# Substitutions in a minibinder against an Artemisia annua protein

The target is the Artemisia annua protein annotated as "RNA-directed DNA polymerase, eukaryota, Reverse transcriptase zinc-binding domain protein".

Target sequence: MGPSKEEETRDHCFFICPIIKIIWFRIWNWWDAPSSFNPSLLNIISGNFGFFKDKWGIKLFQAVCFTSIWHIWNWRNKICHASSEDERIAFRNEDIFPLIQRTSLLWASNRASNNRFSWKHWIHNSADLNTS

Starting binder: NRKKKRKKMKKALDDAFEKLIDVLFKPMDSDDDDDEDLLEKAAERFIRILDEPIKMEEKEEKEQ

Co-folded model of the target and the binder:
Amino acid sequence: MGPSKEEETRDHCFFICPIIKIIWFRIWNWWDAPSSFNPSLLNIISGNFGFFKDKWGIKLFQAVCFTSIWHIWNWRNKICHASSEDERIAFRNEDIFPLIQRTSLLWASNRASNNRFSWKHWIHNSADLNTS
Amino acid sequence: NRKKKRKKMKKALDDAFEKLIDVLFKPMDSDDDDDEDLLEKAAERFIRILDEPIKMEEKEEKEQ
């Protein structure tokens, strides 16, 4: 039996919808994830991504993935409850990818012991964070 | 009303997300199996809250 109606709706809203898939492709490129990797809640929760060398990189990427889901929810919520068509269009056109990068850096930096991530290091060299 | 309900739902999601991130970054000195259970429980709570706006959207459509 396939996934429940709630799982299908959630999967579409957070992973499959074409606009949302663009966000995940940008996250893939940012972390050099293989093109064959498809995001799923199961893989994100388990940390089973298959391309990390240590647990630290897995934790960082999990944080990015959960931050992405959180931002997608907020973005959809703003669009859903926009007070005008002009406002709805403005929210829909918002690029949330930089917000995902900034927020995930904040959460990781505040919680990782001895970490000193710079914004530039975070957005351009996440693979280096994974290796050393 | 709906505005108050939306504020409660957003607060619930934000709280669940922060808890999930806290659990995820729990100190790695412990390789305890309990850490994996905590992450799964925190993620399940977060995921359950994600579904609530979808359910509300379905109700609003039916009421029209």

All structures and outcomes here are a model's predictions, plausible but untested by experiment.

1. Problem: The starting binder is our first reference, the design to beat. Its L13 rests against target W70 and W73. Would L13F make it better? Solution: Probably not; it looks unchanged, and the reference stands. Phenylalanine meets the same two tryptophans, apparently gaining nothing from its extra bulk.

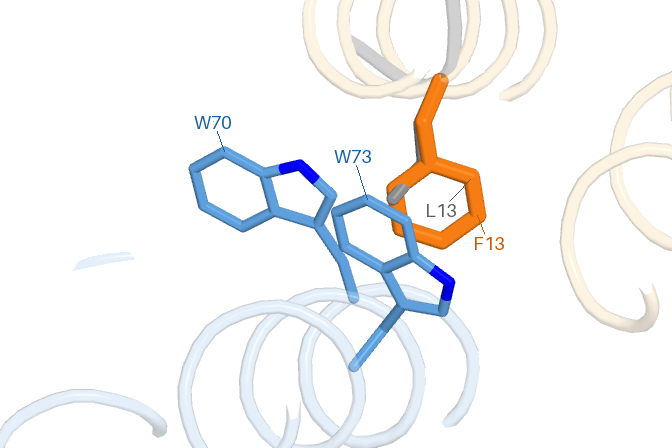
L13F beside target W70 and W73, with the old side chain gray, the new one orange and target residues blue. Only one of the repeated predictions is pictured each time, with dashes for its possible hydrogen bonds; the text follows the consensus of the predictions, so the two can differ.

2. Problem: Binder L20 touches target F66, while F25 nestles among target W56, L60, A63, A108 and R111. Will the target be bound less tightly after L20F and F25Y? Solution: Yes, far less tightly, by prediction, so both are dropped. The mutant cannot be placed reliably on the target. Crowding or a buried hydroxyl could be responsible, but neither substitution is tested alone.

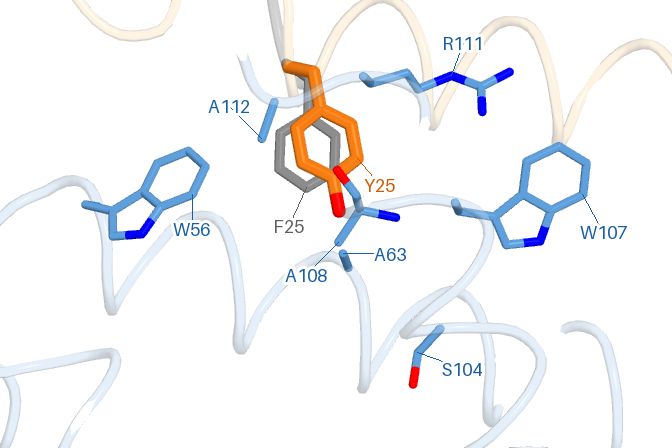
F25Y overlaid on the reference pose, among target W56, A63, W107, A108 and R111.

3. Problem: In the binder's second helix, I54 contacts target T9, R10 and C13, and K55 grazes target E6. Do I54E and K55E compromise recognition? Solution: Yes, predicted recognition suffers, and neither is kept. Neither glutamate holds a contact, and binder E57 leaves target C80. Added negative charge may sit poorly near the target's acidic E6 to E8.

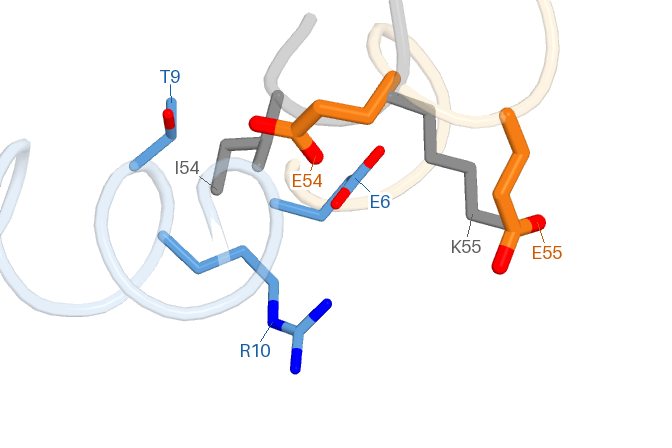
I54E and K55E near target E6, T9 and R10, with the reference overlaid on the mutant's pose.

4. Problem: Binder E57 leans on target C80. Would E57S improve the binder? Solution: Probably not; it looks much the same, so the reference stays. Serine finds no lasting partner, suggesting that the C80 contact matters little.

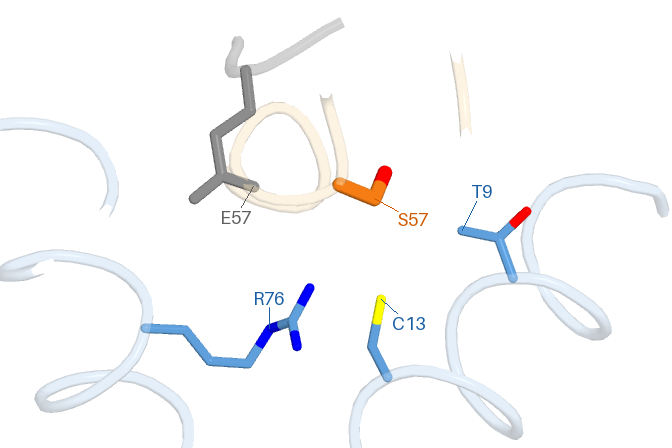
E57S near target T9, C13 and R76, with the reference overlaid on the mutant's pose.

5. Problem: In the binder's first helix, I21 touches target A63, W107 and R111, and L24 touches target K59, Q62 and A63. Will binding be looser after I21M and L24I? Solution: No, it is predicted to tighten, and this mutant becomes the reference. M21 trades target R111 for T67, while I24 and binder A43 both gain target F66. Together, the reshaped side chains may fit this largely nonpolar surface better.

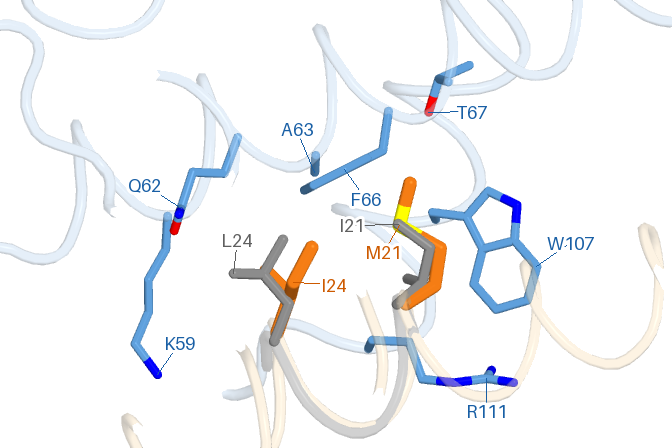
I21M and L24I against target K59, A63, F66, T67 and W107.

6. Problem: Binder P27, late in the first helix, has no stable target contact. Does P27A compromise recognition? Solution: No, modelled recognition improves greatly, giving a new reference. A27 meets target K59, and neighbouring M28 gains target W56, L60 and A112, although I24 loses its backbone hydrogen bond and F25 leaves W56. Removing proline probably lets the helix end settle against the target.

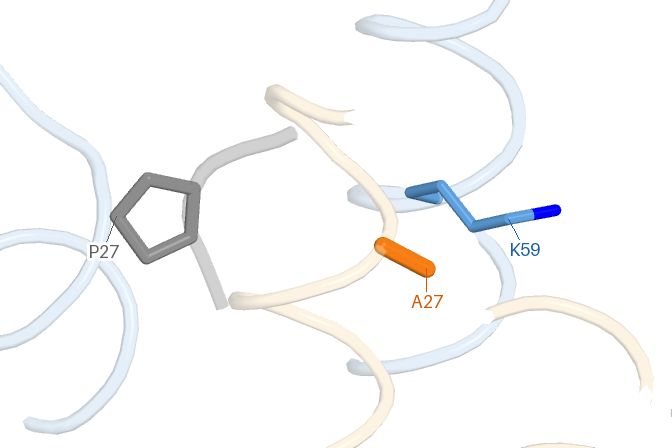
P27A beside target K59, with the previous reference overlaid on the mutant's pose.

7. Problem: Binder R6 hydrogen-bonds to target H81, L39 touches target K59, I54 touches target T9 and R10, and E61 has no regular partner. Would R6E, L39Y, I54A and E61L make a better binder? Solution: Probably not; it looks equivalent, and the reference holds. E6 hydrogen-bonds to target N77, and Y39 to target Q62 and the I45 backbone, while A54 and L61 sit free. Losses elsewhere on target F66 and I45 may offset the gains.

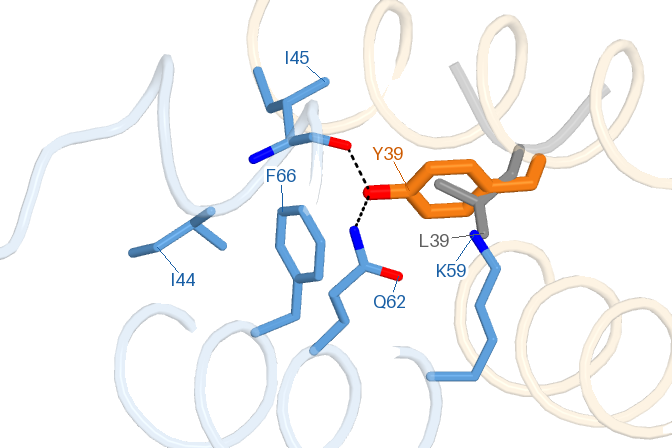
L39Y among target I45, K59, Q62 and F66.

8. Problem: Binder D29 hydrogen-bonds to target S113. Will the target be held less tightly after D29R? Solution: No, about equally tightly in the model, so D29 stays. Arginine bonds to the backbone of target R111 instead, seemingly an even exchange.

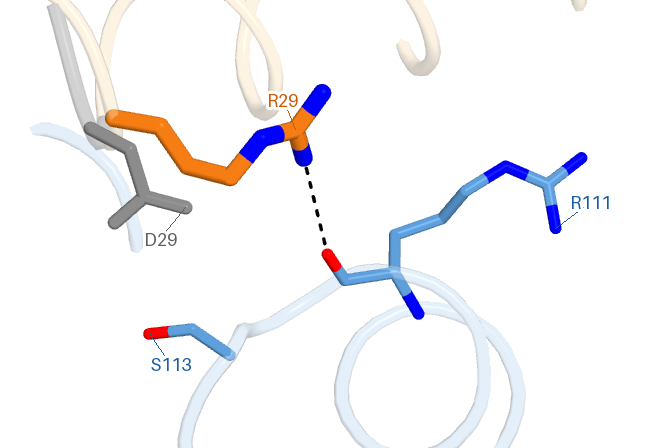
D29R near target R111 and S113.

9. Problem: Binder M28 lies among target W56, K59, L60 and A112, and binder E36 forms a salt bridge with that lysine. Do M28F and E36K compromise recognition? Solution: Yes, it is predicted to weaken, and both are discarded. F28 misses A112, the bridge disappears, and binder L39 leaves K59. Poor ring fit, charge repulsion or both could explain this.

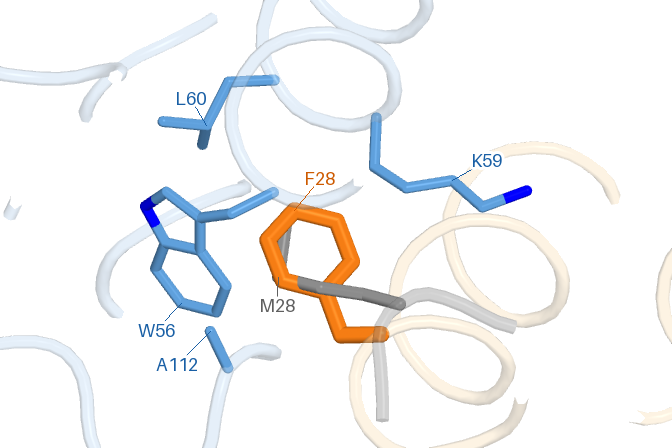
M28F among target W56, K59, L60 and A112.

10. Problem: Binder L39 touches target K59 and P53 touches target W73, while E57 and E61 now lack stable partners. Would L39Y, P53L, E57S and E61L make the binder better? Solution: Probably, yes, and all four enter the reference. Y39 lies against target F66 and hydrogen-bonds to target Q62 and the I45 backbone. L53 keeps W73, and S57 and L61 brush target C80. Tyrosine's bonds and the removal of another helical proline may both help, though neither is isolated.

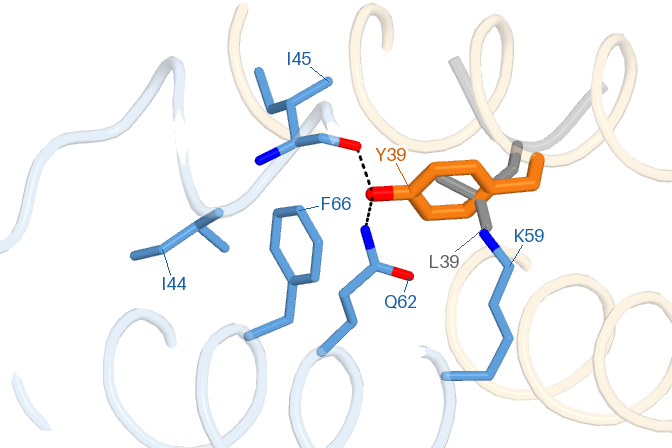
L39Y beside target I44, I45, K59, Q62 and F66.

11. Problem: Binder E58 only skims target E8 and T9. Will binding loosen after E58A? Solution: No, predicted binding is about as tight, and the reference is retained. Alanine makes no lasting contact, but there was apparently little to lose.

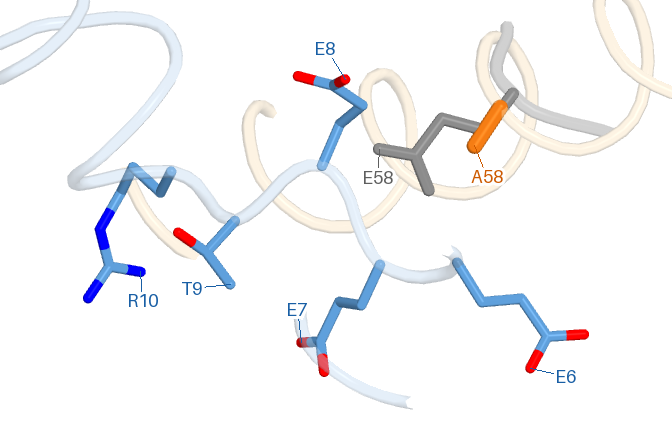
E58A near target E8, T9 and R10.

12. Problem: Binder E36 pairs with target K59. Does E36D compromise recognition? Solution: No, recognition appears unaffected in the model, and E36 remains. The shorter aspartate pairs with target K55 instead, suggesting that either lysine can serve an acid here.

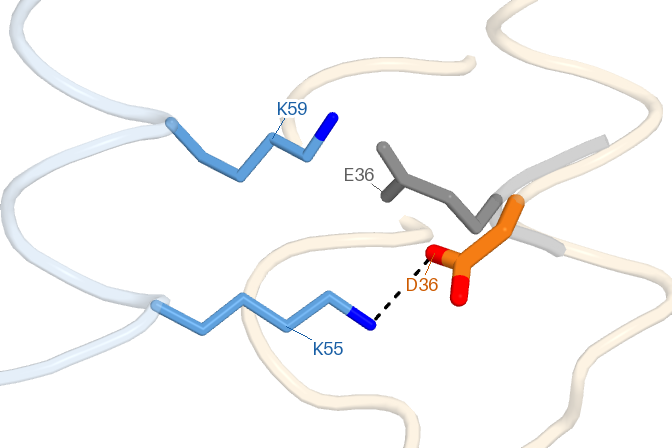
E36D with target K55 and K59.

13. Problem: Binder D51 has no persistent contact in the current reference. Would D51M improve matters? Solution: Probably not; the mutant looks equivalent and is set aside. Methionine reaches target R10, while binder F17 loses target W107, perhaps cancelling any benefit.

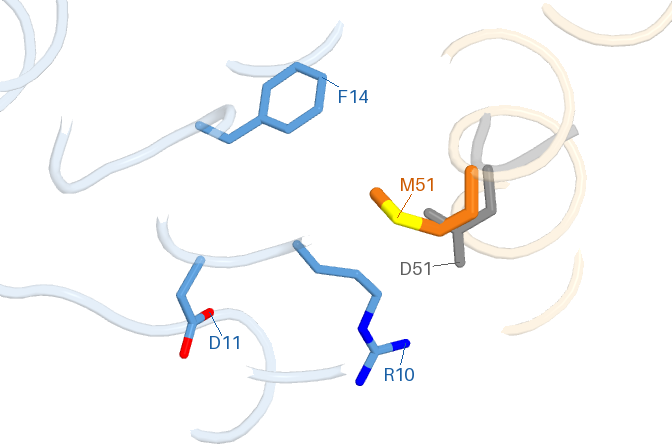
D51M near target R10, D11 and F14.

14. Problem: Binder M21 touches target A63 and W107, A27 engages target K55 and K59, E36 pairs with K59, and I54 touches target R10 and F14. Will binding be less tight after M21E, A27G, E36D and I54Y? Solution: Yes, by prediction, so none is kept. E21 adds a hydrogen bond to target T67, G27 merely grazes K55, D36 pairs with K55, and Y54 meets target T9, R10 and C13. Binder M28 loses target A112. Since E36D alone is neutral, suspicion falls on the others, perhaps a partly buried charge or glycine's flexibility.

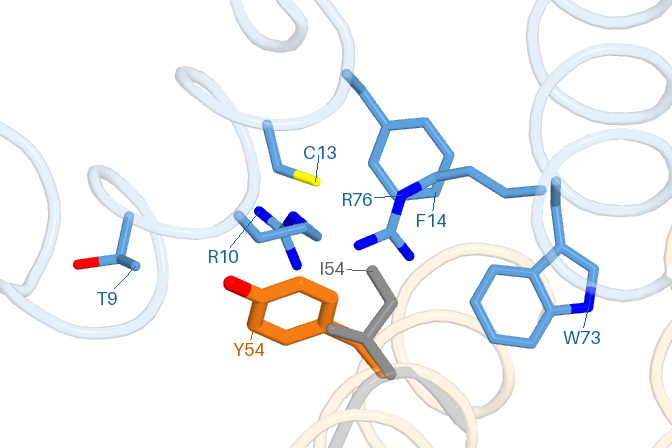
I54Y among target T9, R10, C13 and F14.

15. Problem: Binder L50 sits against target F14 and W73. Does L50F compromise recognition? Solution: Yes, computed recognition declines, and leucine stays. Phenylalanine keeps both partners and adds target R10 and I69, so the contacts do not explain the decline.

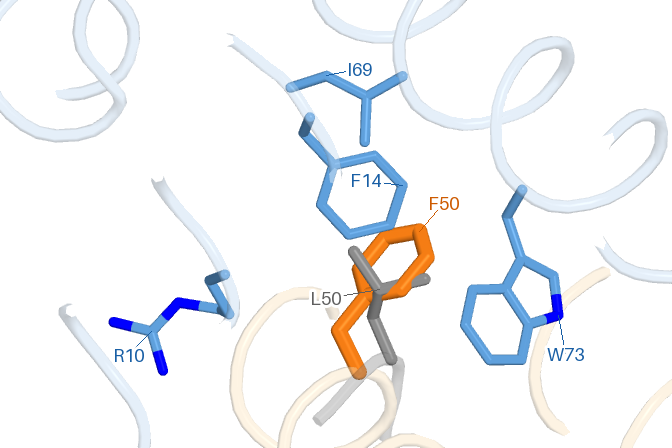
L50F among target R10, F14, I69 and W73.

16. Problem: Binder M28 still contacts target W56, K59, L60 and A112. Would M28W make the binder better? Solution: Probably not; it looks worse, and methionine is retained. Tryptophan loses L60, suggesting that a flexible chain fits this site better than a rigid ring.

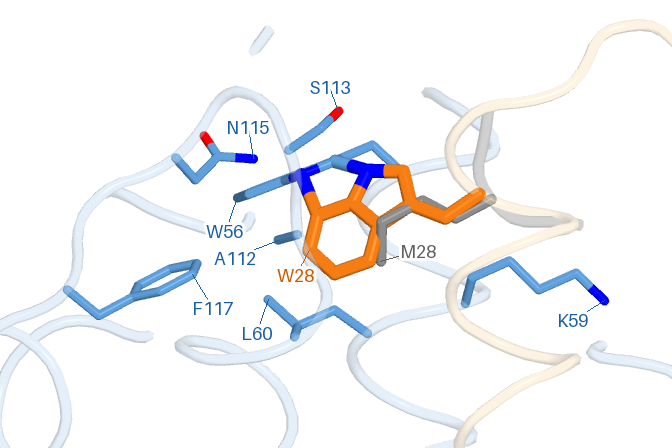
M28W among target W56, K59, L60 and A112.

17. Problem: Binder E18, I47 and L53 touch target W107, L41 and W73 respectively, and E58 skims target E8 and T9. Will binding slacken after E18A, I47L, L53D and E58V? Solution: No, it is expected to be about equally tight, leaving the reference in place. A18 keeps W107, L47 shifts to target I45, D53 hydrogen-bonds to W73, and V58 sits free. Binder S57 bonds to target R76, and the new bonds may balance tryptophan contacts lost by binder L13 and F17.

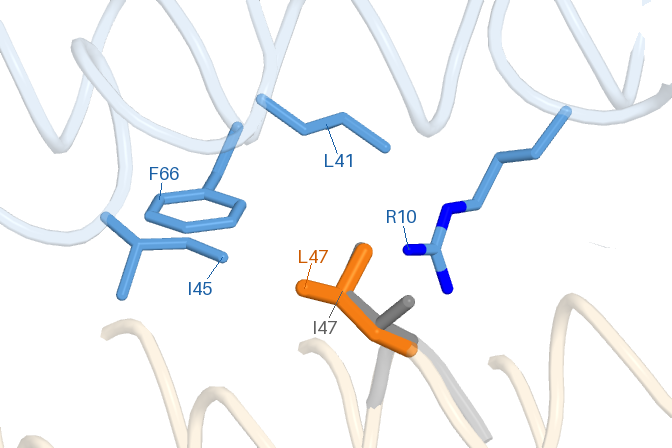
I47L near target R10, L41, I45 and F66.

18. Problem: K62, near the binder's C-terminus, has no consistent target partner. Does K62Y compromise recognition? Solution: No, predicted recognition is essentially unaffected, and K62 stays. Tyrosine also finds no partner, and its neighbours' new contacts with target K5, R76 and C80 seem to add little.

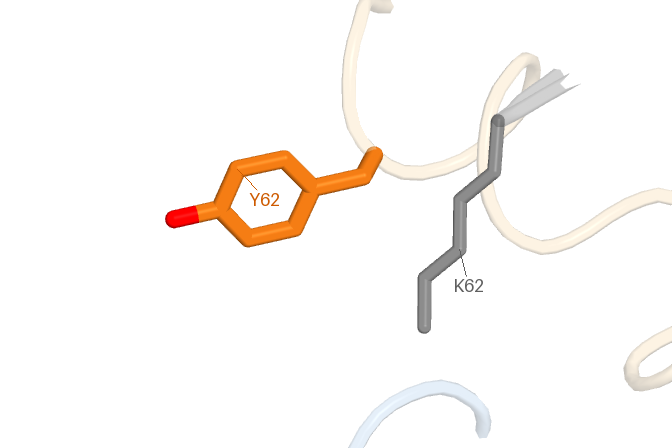
K62Y, with the reference overlaid on the mutant's pose and no target residue close enough to draw.

The best design is mutant 10, carrying I21M, L24I, P27A, L39Y, P53L, E57S and E61L. It is predicted to be far better than the start, with a confidently modelled interface.

Final binder: NRKKKRKKMKKALDDAFEKLMDVIFKAMDSDDDDDEDLYEKAAERFIRILDELIKMSEKELKEQ

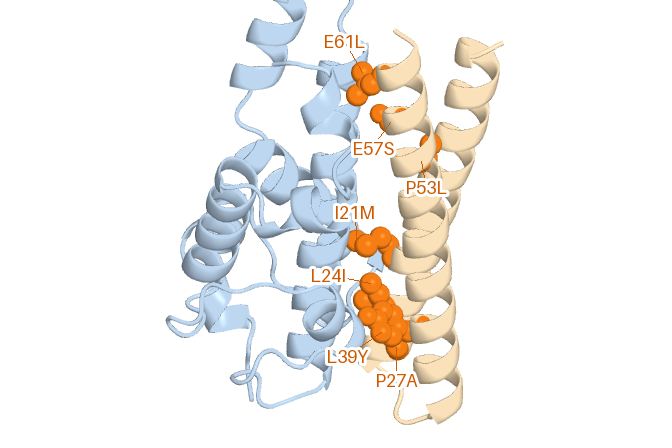
The final complex, with the target pale blue, the binder pale orange and the substituted side chains as orange spheres.

What does this target want? The predictions favor a broad hydrophobic face on two helices. Binder L13, F17, L20, F46 and L50 cover the target's aromatic F66, W70, W73 and W107, while binder M21, I24, F25 and M28 cover the region around target L60 and A63. Tyrosine at binder position 39 offers both packing and hydrogen bonds, and acids at 22 and 36 pair with target R111 and K59.

The predictions also favor alanine over proline at binder position 27, the clearest single gain, and possibly the removal of proline at 53. They disfavor aromatic rings in place of M28 or L50. On the weaker evidence of combined substitutions, they also discourage enlarging 20 and 25 together, lysine at 36, acids at 54 and 55, and glutamate at 21 alongside glycine at 27.